# Antibody variants against a nucleotidyltransferase family protein

The target is a nucleotidyltransferase family protein from Actinomycetes.

Target sequence: MPALAPRRSVEARALIEEHRDELEAVLRRYRASNARVFGSVVRGEATTTSDLDLLVELSEPLSLFELARLERDLSMILEVGVDVVPDSGLRHTVRARALAETVPL

Starting Fv (heavy H: and light L:, each numbered sequentially; unprefixed residues are the target's): VH: QVQLVQSGAEVKKPGASVKVSCKASGYTFTNYSINWVRQATGQGLEWMGWIYAYNGDTGYAQKFQGRVTMTRNTSISTAYMELSSLRSEDTAVYYCARDIDYYRAGKFAYWGQGTTVTVSS VL: QSVLTQPPSVSAAPGQKVTISCSGSSSNIGRGRVSWYQQLPGTAPKLLIYDNSKRPSGIPDRFSGSKSGTSATLGITGLQTGDEADYYCGTLDLGEDVTVVFGGGTKLTVL

A model of the two together, with the target as the first chain:
Amino acid sequence: MPALAPRRSVEARALIEEHRDELEAVLRRYRASNARVFGSVVRGEATTTSDLDLLVELSEPLSLFELARLERDLSMILEVGVDVVPDSGLRHTVRARALAETVPL
Amino acid sequence: QVQLVQSGAEVKKPGASVKVSCKASGYTFTNYSINWVRQATGQGLEWMGWIYAYNGDTGYAQKFQGRVTMTRNTSISTAYMELSSLRSEDTAVYYCARDIDYYRAGKFAYWGQGTTVTVSS
Amino acid sequence: QSVLTQPPSVSAAPGQKVTISCSGSSSNIGRGRVSWYQQLPGTAPKLLIYDNSKRPSGIPDRFSGSKSGTSATLGITGLQTGDEADYYCGTLDLGEDVTVVFGGGTKLTVL
């Protein structure tokens, strides 16, 4: 975990830890595993309106509507916007950046 | 590059069915859903449902539940929308559409040219 | 009758700015990401804005989008006669079922 993250990023991680069991139950219901945070929260650039970006592994692809349900359920728990990106959904250039900065949920 | 090409115009009588096709090219068909949206003359856009090309799962707007069937044939990268028990108010242009990317729904960047379906006595 | 509410029409002269509003609810605009579509007469809709404020490749920056609460706004500056079209907002509705909902459309007249 980066020790130099801004206060907003630290607050996001505290919310995740506070609700870890609930988040993991939701992820399991959608058969998502190996959830990792990336993007503005990890880079210390998050604002009070920033979404939480999660990278996940899916054993079978989900439809975009199933992904929207997963995002909704996680957002309700954390009370912030959550973007869920499957590993298979990363574009070549975005993939390298995302993988270089991920932090386990 | 991404292209959605639909079947031609249809004229139907009330009570009949219509099946519109949407052939996709320029991308991996099974990675995306195809959505169907219709528009009556001089009216707004009305979402009908989606089909996920990977496994054929569907979700339909409640208004069309029981009258619409969406299918696909992955070997020819083609999605289909069939609407049964047609009425005059089903007269519209029917569009297929695909999202801009495959991880976020509801952002239709690619549209077919539209298929006019006319239901008249 | 549309789930999202838009004014039926707006107008302005070439070179001016207009905004088009889109009003919804907590289950759609409040939680979802707003898209905007331009529809020229006789053509399919064209995506102008997605994720509230992002532009697809090829859309000029005189088109802008924003969202606040349960409302969204499309802004168009430097109006051109070619902008005369119908404009629709759209988003996911994240209620019991996840669906797509649209506004009723706004006719922009450039005069």
């Amino acid at each position: 975990m980066p020790a130099l993250a801004p206060r907003r990023s630290v607050e996001a991680r505290a919310l995740i830890e506070e609700h870890r069991d609930e988040l993991e139950a939701v992820l399991r219901r959608y058969r998502a595993s190996n959830a990792r945070v990336f993007g503005s929260v990890v880079r210390g650039e998050a604002t009070t309106t920033s979404d939480l970006d999660l990278l996940v592994e899916l054993s079978e692809p989900l439809s975009l509507f199933e992904l929207a349900r997963l995002e909704r359920d996680l957002s309700m728990i954390l009370e912030v916007g959550v973007d869920v990106v499957p590993d298979s959904g990363l574009r070549h250039t975005v993939r390298a950046r995302a993988l270089a900065e991920t932090v386990p949920l | 590059q991404v292209q959605l090409v639909q079947s031609g115009a249809e004229v139907k009588k009330p009570g009949a069915s219509v099946k519109v096709s949407c052939k996709a090219s320029g991308y991996t068909f099974t990675n995306y859903s195809i959505n169907w949206v219709r528009q009556a003359t001089g009216q707004g856009l009305e979402w009908m449902g989606w089909i996920y090309a990977y496994n054929g799962d569907t979700g339909y707007a409640q208004k069309f539940q029981g009258r619409v069937t969406m299918t696909r044939n992955t070997s020819i990268s083609t999605a289909y929308m069939e609407l049964s028990s047609l009425r005059s108010e089903d007269t519209a242009v029917y569009y297929c559409a695909r999202d801009i990317d495959y991880y976020r729904a509801g952002k239709f960047a690619y549209w077919g040219q539209g298929t006019t379906v006319t239901v008249s006595s | 009758q549309s789930v999202l509410t838009q004014p039926p029409s707006v107008s302005a002269a070439p070179g001016q700015k207009v905004t088009i509003s889109c009003s919804g609810s907590s289950s759609n605009i409040g939680r979802g990401r707003v898209s905007w579509y331009q529809q020229l007469p006789g053509t399919a809709p064209k995506l102008l804005i997605y994720d509230n404020s992002k532009r697809p490749s090829g859309i000029p920056d005189r088109f802008s989008g924003s969202k606040s609460g349960t409302s969204a706004t499309l802004g168009i500056t430097g109006l051109q006669t070619g902008d005369e079209a119908d404009y629709y907002c759209g988003t996911l509705d994240l209620g019991e079922d996840v669906t797509v909902v649209f506004g009723g459309g706004t006719k922009l007249t450039v005069l």

Every structure and binding outcome here is a computed prediction, not a measurement.

## Variant 1: H:Y102R

How does arginine compare with tyrosine in CDR-H3?

Prediction: It far outperforms the start in silico and becomes the template, the best design so far. H:Tyr102 hydrogen-bonds to the Ser88 backbone and lies against Ser88 and Gly89. Arginine gives this up and only grazes Leu64, while L:Val98 gains contact with Ala68. These contacts do not readily explain so large a gain.

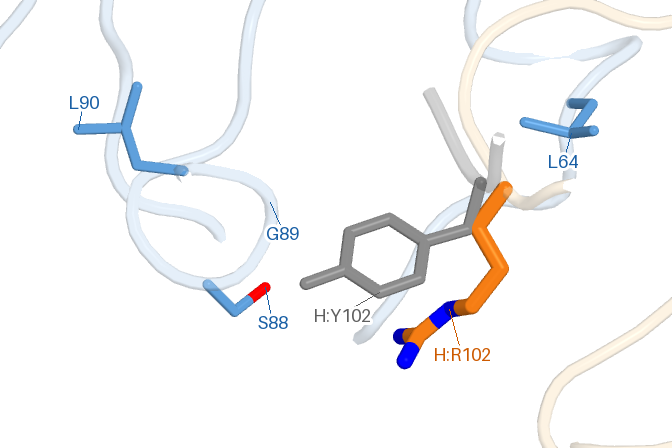
H:Y102R, old side chain gray and new orange, with target Leu64, Ser88 and Gly89 in blue. These views use one predicted model apiece and draw its polar contacts as dashes; some don't hold up in repeat predictions, and the text doesn't count them.

## Variant 2: H:W50I and L:L94W

What happens when CDR-H2 loses a tryptophan and CDR-L3 gains one?

Prediction: The pair greatly underperforms the template. There, H:Trp50 rests on Ser63 and Phe65, and L:Leu94 on Arg72. The variant cannot be placed reliably on the target, and either replacement could be responsible.

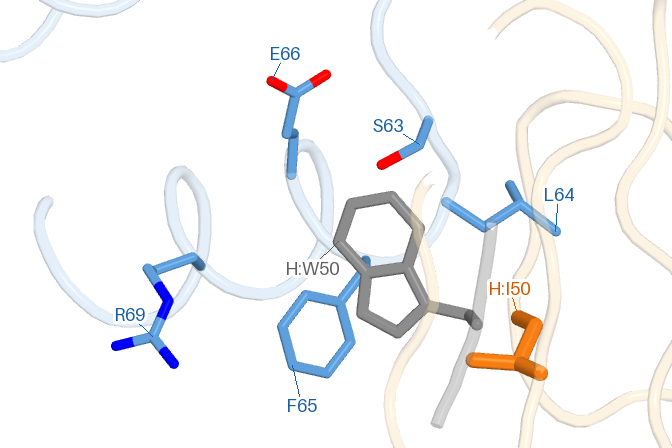
H:W50I with target Ser63, Phe65 and Arg69.

## Variant 3: H:A105V

How does a slightly larger CDR-H3 side chain fare?

Prediction: Valine underperforms by a wide margin. Like alanine, it touches helix residues Leu64 and Phe65, but L:Leu92 loses Phe65 while H:Tyr103 picks up Arg91. The branched side chain may crowd a snug fit.

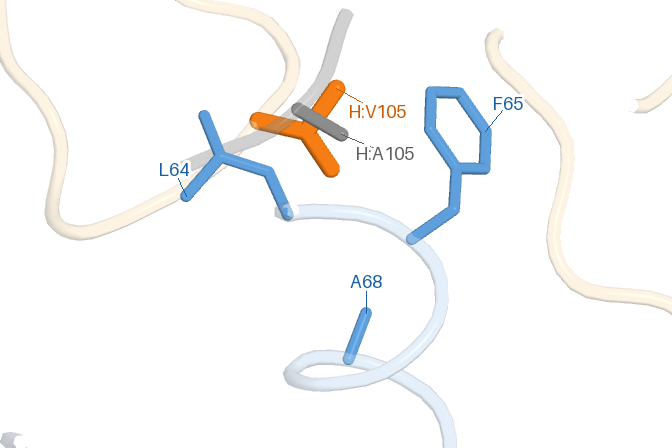
H:A105V beside target Leu64, Phe65 and Ala68.

## Variant 4: H:Y54P and L:V98W

What do proline in CDR-H2 and tryptophan in CDR-L3 bring?

Prediction: They heavily underperform, leaving the pose uncertain. Proline cannot make H:Tyr54's hydrogen bond to Glu60, and tryptophan may be too bulky where L:Val98 meets Phe65, Ala68 and Arg69.

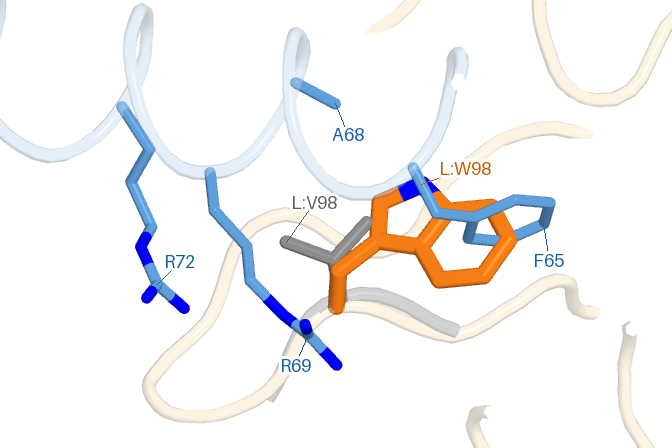
L:V98W laid onto the template's pose, with target Phe65, Ala68 and Arg69.

## Variant 5: H:D101T

What follows from removing a negative charge in CDR-H3?

Prediction: Threonine sharply underperforms in silico. H:Asp101 only brushes Leu64; threonine makes no lasting target contact, and H:Tyr103 gains Pro86. Such small shifts explain little, though aspartate may support the loop's shape.

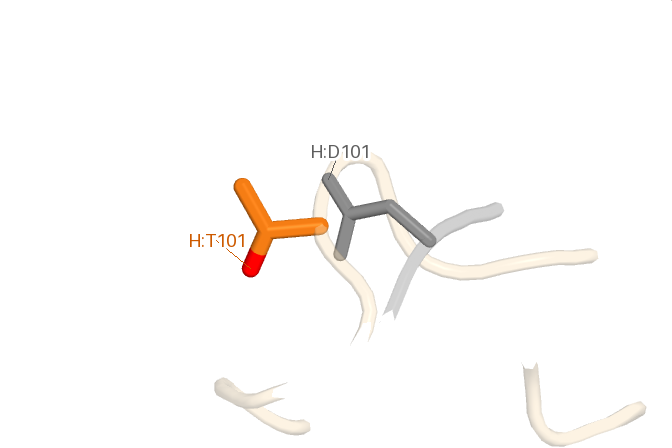
H:D101T, with no target residue close enough to draw.

## Variant 6: H:Y52H and L:E96K

How does a smaller CDR-H2 ring combine with a CDR-L3 charge reversal?

Prediction: The combination underperforms severely and yields no dependable pose. In the template, H:Tyr52 covers Pro61, Leu62 and Ser63, and the L:Glu96 backbone hydrogen-bonds to Arg72. Histidine may cover less of that loop, and lysine may repel the arginine.

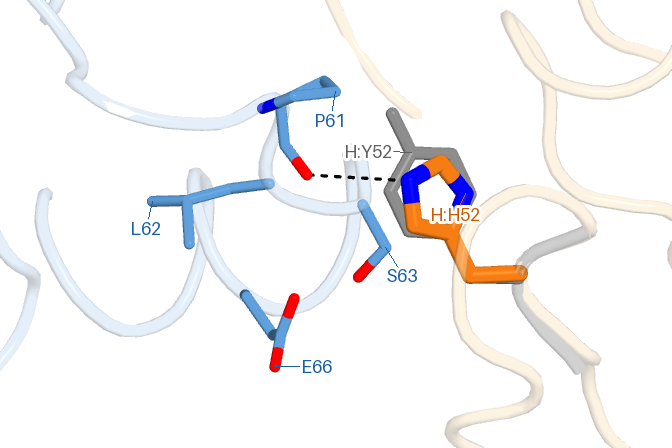
H:Y52H with target Pro61, Leu62 and Ser63.

## Variant 7: H:R104W and L:G95N

What about tryptophan in CDR-H3 with asparagine in CDR-L3?

Prediction: This variant greatly underperforms, and its placement is unresolved. Tryptophan cannot reproduce H:Arg104's salt bridges to Glu71 and Asp83. Asparagine might also disturb the backbone hydrogen bond from L:Gly95 to Arg72.

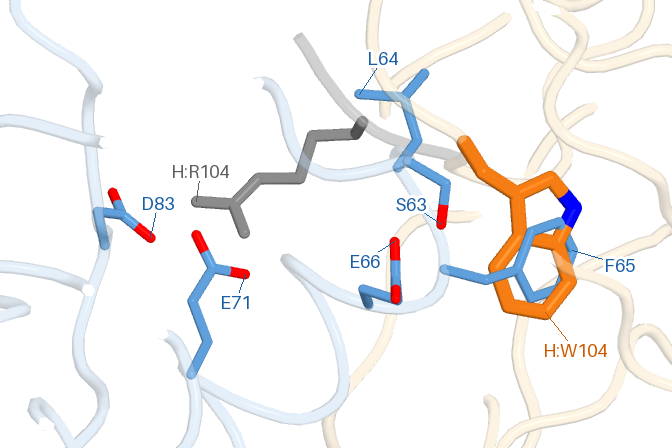
H:R104W laid onto the template's pose, with target Glu71 and Asp83.

## Variant 8: H:D57Y and H:D101W

How do aromatics compare with these heavy-chain aspartates?

Prediction: They underperform by far, with no trustworthy pose. Tyrosine removes H:Asp57's negative charge near Glu66, which could help. However, H:Asp101, at the edge of Leu64, also goes, and variant 5 suggests that loss is costly.

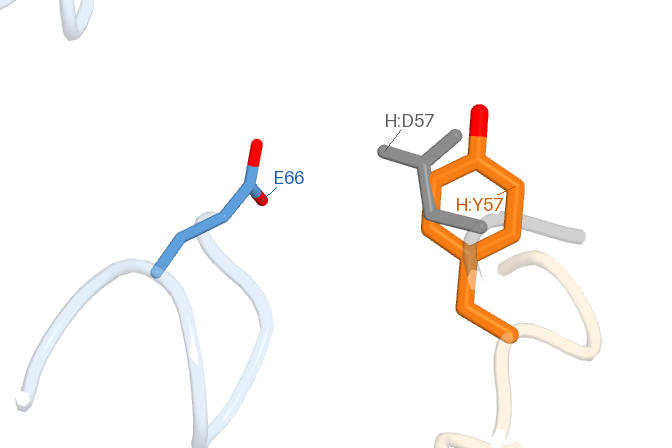
H:D57Y with target Glu66.

## Variant 9: L:G95D and L:E96Y

What comes of replacing these CDR-L3 neighbors?

Prediction: The result roughly matches the template, which stays. L:Asp95 loses glycine's backbone hydrogen bond to Arg72, while L:Tyr96 keeps glutamate's. A bond made through the backbone can plausibly survive a very different side chain.

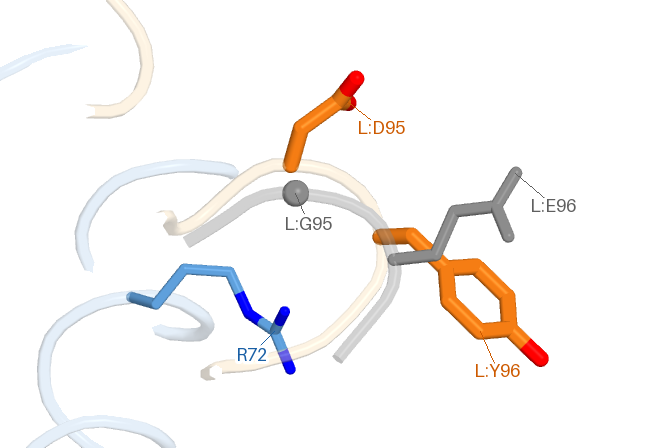
L:G95D and L:E96Y with target Arg72.

## Variant 10: L:R31W

How does tryptophan fare in CDR-L1?

Prediction: It performs about equally in silico and is not carried forward. L:Arg31 just skims Arg72, whereas tryptophan lies against Met1 and Ser75. This peripheral packing apparently brings little net benefit.

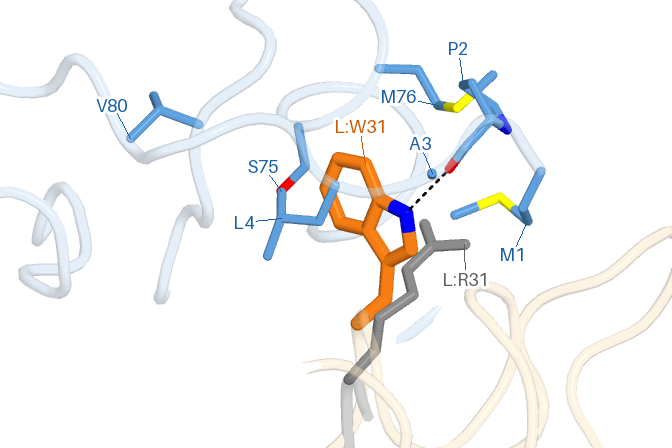
L:R31W with target Met1 and Ser75.

## Variant 11: H:Y54G

What does removing this CDR-H2 side chain do?

Prediction: Glycine strongly underperforms tyrosine. The hydrogen bond to Glu60 and the packing against Pro61 vanish, and H:Trp50 loses Ser63. The ring and its hydroxyl probably help hold this target loop against CDR-H2.

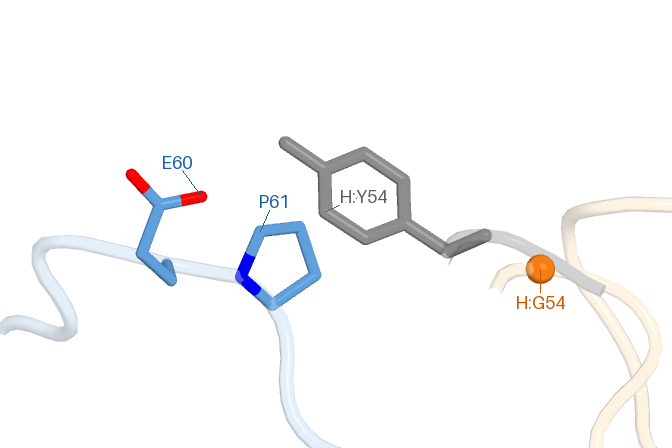
H:Y54G with target Glu60 and Pro61.

## Variant 12: H:D57L and H:Y103R

What do leucine in CDR-H2 and arginine in CDR-H3 bring?

Prediction: Together they outperform the template in silico, and both carry forward. H:Leu57 rests against Glu66, where aspartate brought like charges together. H:Tyr103 only grazes Leu64, Leu67 and Asp83; its replacement lies near the similarly positive Arg91, and H:Tyr52 loses Pro61. Relief at Glu66 may outweigh these drawbacks, but neither replacement is tested alone.

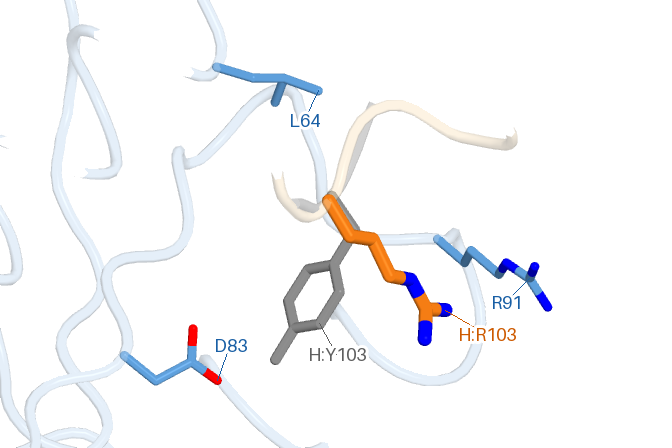
H:Y103R with target Leu64, Asp83 and Arg91.

## Variant 13: H:S33Y and L:D97N

How does a CDR-H1 aromatic pair with a CDR-L3 amide?

Prediction: The pair underperforms heavily and has no reliable pose. H:Ser33 lightly touches Ser63, where tyrosine may not fit. Neutral asparagine cannot keep L:Asp97's salt bridge to Arg69.

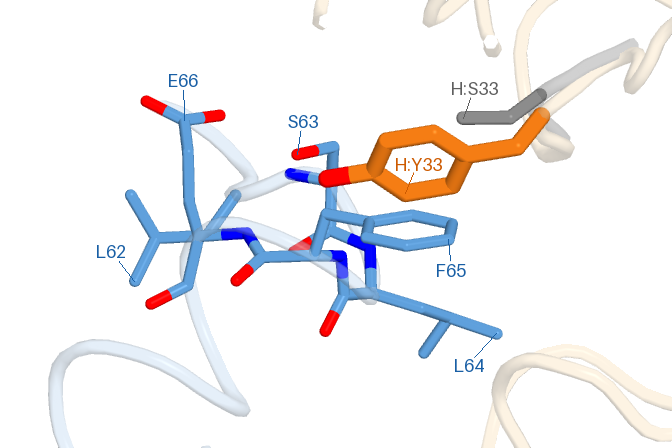
H:S33Y laid onto the template's pose, with target Ser63, Leu64 and Phe65.

## Variant 14: H:W50I

What does this CDR-H2 replacement do alone?

Prediction: Isoleucine greatly underperforms, and the pose is again uncertain. It probably cannot span Ser63 and Phe65 as tryptophan's broad ring does. This replacement could by itself account for variant 2.

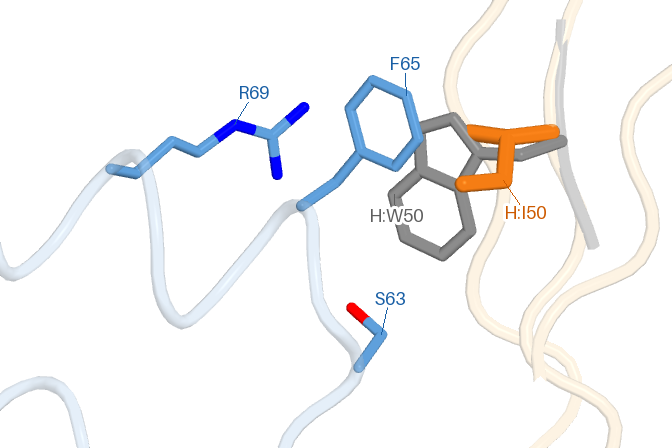
H:W50I laid onto the template's pose, with target Ser63, Phe65 and Arg69.

## Variant 15: H:Y52S and H:R104N

How do smaller polar residues fare in CDR-H2 and CDR-H3?

Prediction: They underperform by a large margin, without a convincing placement. Serine lacks the ring that covers Leu62 and Ser63, and asparagine lacks the charge that pairs with Glu71 and Asp83. Either loss could matter.

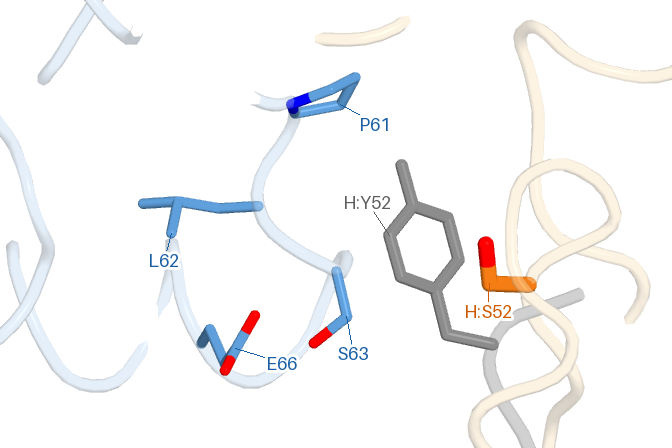
H:Y52S with target Pro61, Leu62 and Ser63.

## Variant 16: H:S33D and H:R103D

What happens with aspartates in CDR-H1 and CDR-H3?

Prediction: This variant outperforms the template in silico and takes its place. Where serine only brushes Ser63, H:Asp33 packs against it and hydrogen-bonds to the Leu64 backbone, a natural role for a carboxylate at the start of a helix. H:Asp103 grazes Leu64 and Leu67, removing the positive charge near Arg91, and H:Asn35 gains Phe65. Either replacement, or both, may drive the gain.

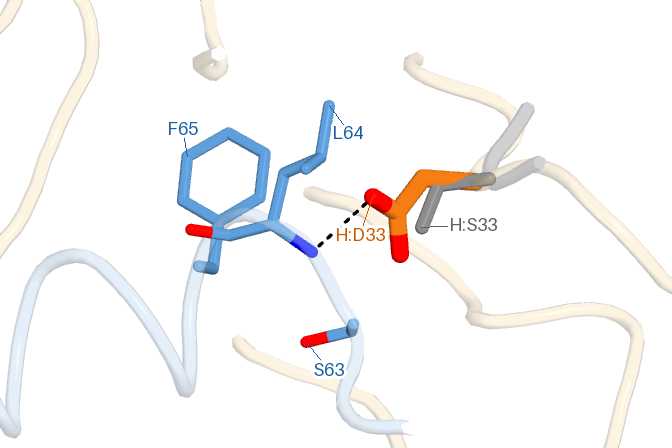
H:S33D with target Ser63, Leu64 and Phe65.

## Variant 17: H:Y52T and H:L57Y

What if CDR-H2 loses one tyrosine and gains another?

Prediction: The exchange sharply underperforms. H:Thr52 gives up Pro61 and Leu62 and scarcely reaches Ser63. H:Tyr57 trades leucine's packing against Glu66 for glancing contact with it and target Arg31. H:Tyr54's bond to Glu60 and L:Leu94's contact with Arg72 also disappear, suggesting wider loosening.

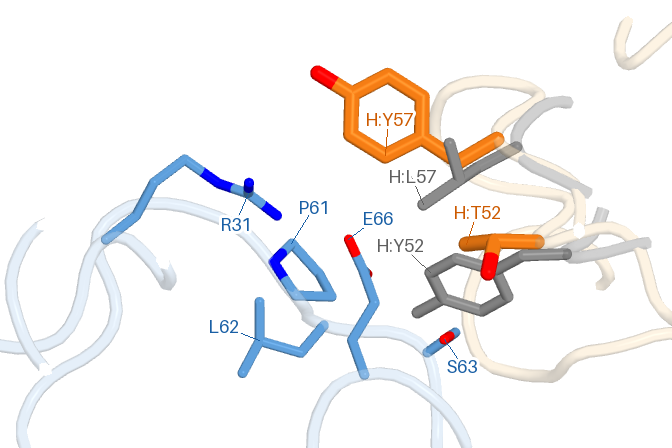
H:Y52T and H:L57Y with target Arg31, Pro61, Ser63 and Glu66.

## Variant 18: H:Y52N and L:L94Y

How does asparagine in CDR-H2 combine with tyrosine in CDR-L3?

Prediction: The pair underperforms in silico. H:Asn52 swaps broad loop packing for a hydrogen bond to the Pro61 backbone, while L:Tyr94 keeps leucine's contact with Arg72. H:Asp33 gains a hydrogen bond to Ser63, H:Trp50 takes over Glu66 from H:Leu57, and H:Tyr54 touches Glu60 without its hydrogen bond. The new bonds may not repay the lost ring.

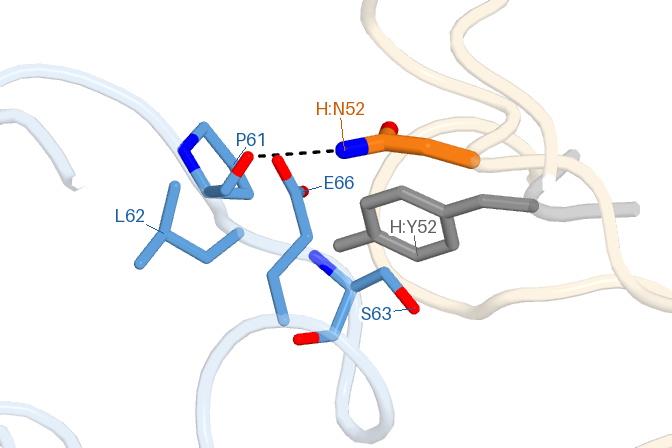
H:Y52N with target Pro61, Leu62, Ser63 and Glu66.

## The resulting design

Variant 16 is the best overall and far outperforms the start in silico. Relative to the start, it carries H:S33D, H:D57L, H:Y102R and H:Y103D.

Final sequence: VH: QVQLVQSGAEVKKPGASVKVSCKASGYTFTNYDINWVRQATGQGLEWMGWIYAYNGLTGYAQKFQGRVTMTRNTSISTAYMELSSLRSEDTAVYYCARDIDRDRAGKFAYWGQGTTVTVSS VL: QSVLTQPPSVSAAPGQKVTISCSGSSSNIGRGRVSWYQQLPGTAPKLLIYDNSKRPSGIPDRFSGSKSGTSATLGITGLQTGDEADYYCGTLDLGEDVTVVFGGGTKLTVL

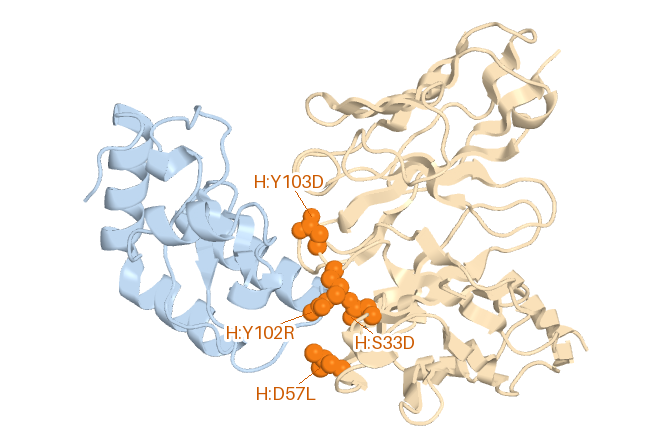
The final complex, target pale blue and binder pale orange, with side chains that differ from the start as orange spheres.

## What this target wants

The predictions favor aromatics along the target's Glu60 to Phe65 stretch: H:Trp50 and H:Tyr54, each tested alone, and H:Tyr52, tested only in pairs. H:Trp47 and L:Val100 also surround Phe65, and small H:Ala105 fits against the helix.

They also favor complementary polar groups, on evidence from paired replacements: H:Arg104 at Glu71 and Asp83, L:Asp97 near Arg69, and H:Asp33 at the Leu64 backbone. Leucine at H:57 and aspartate at H:103 avoid like charges near Glu66 and Arg91. H:Asp101 and H:Arg102 are preferred despite little direct contact.

The models disfavor shrinking the CDR-H2 aromatics, neutralizing the salt bridges and adding bulk at H:105, and possibly at H:33 or L:98. L:31, L:95 and L:96 tolerate some replacements without predicted gain.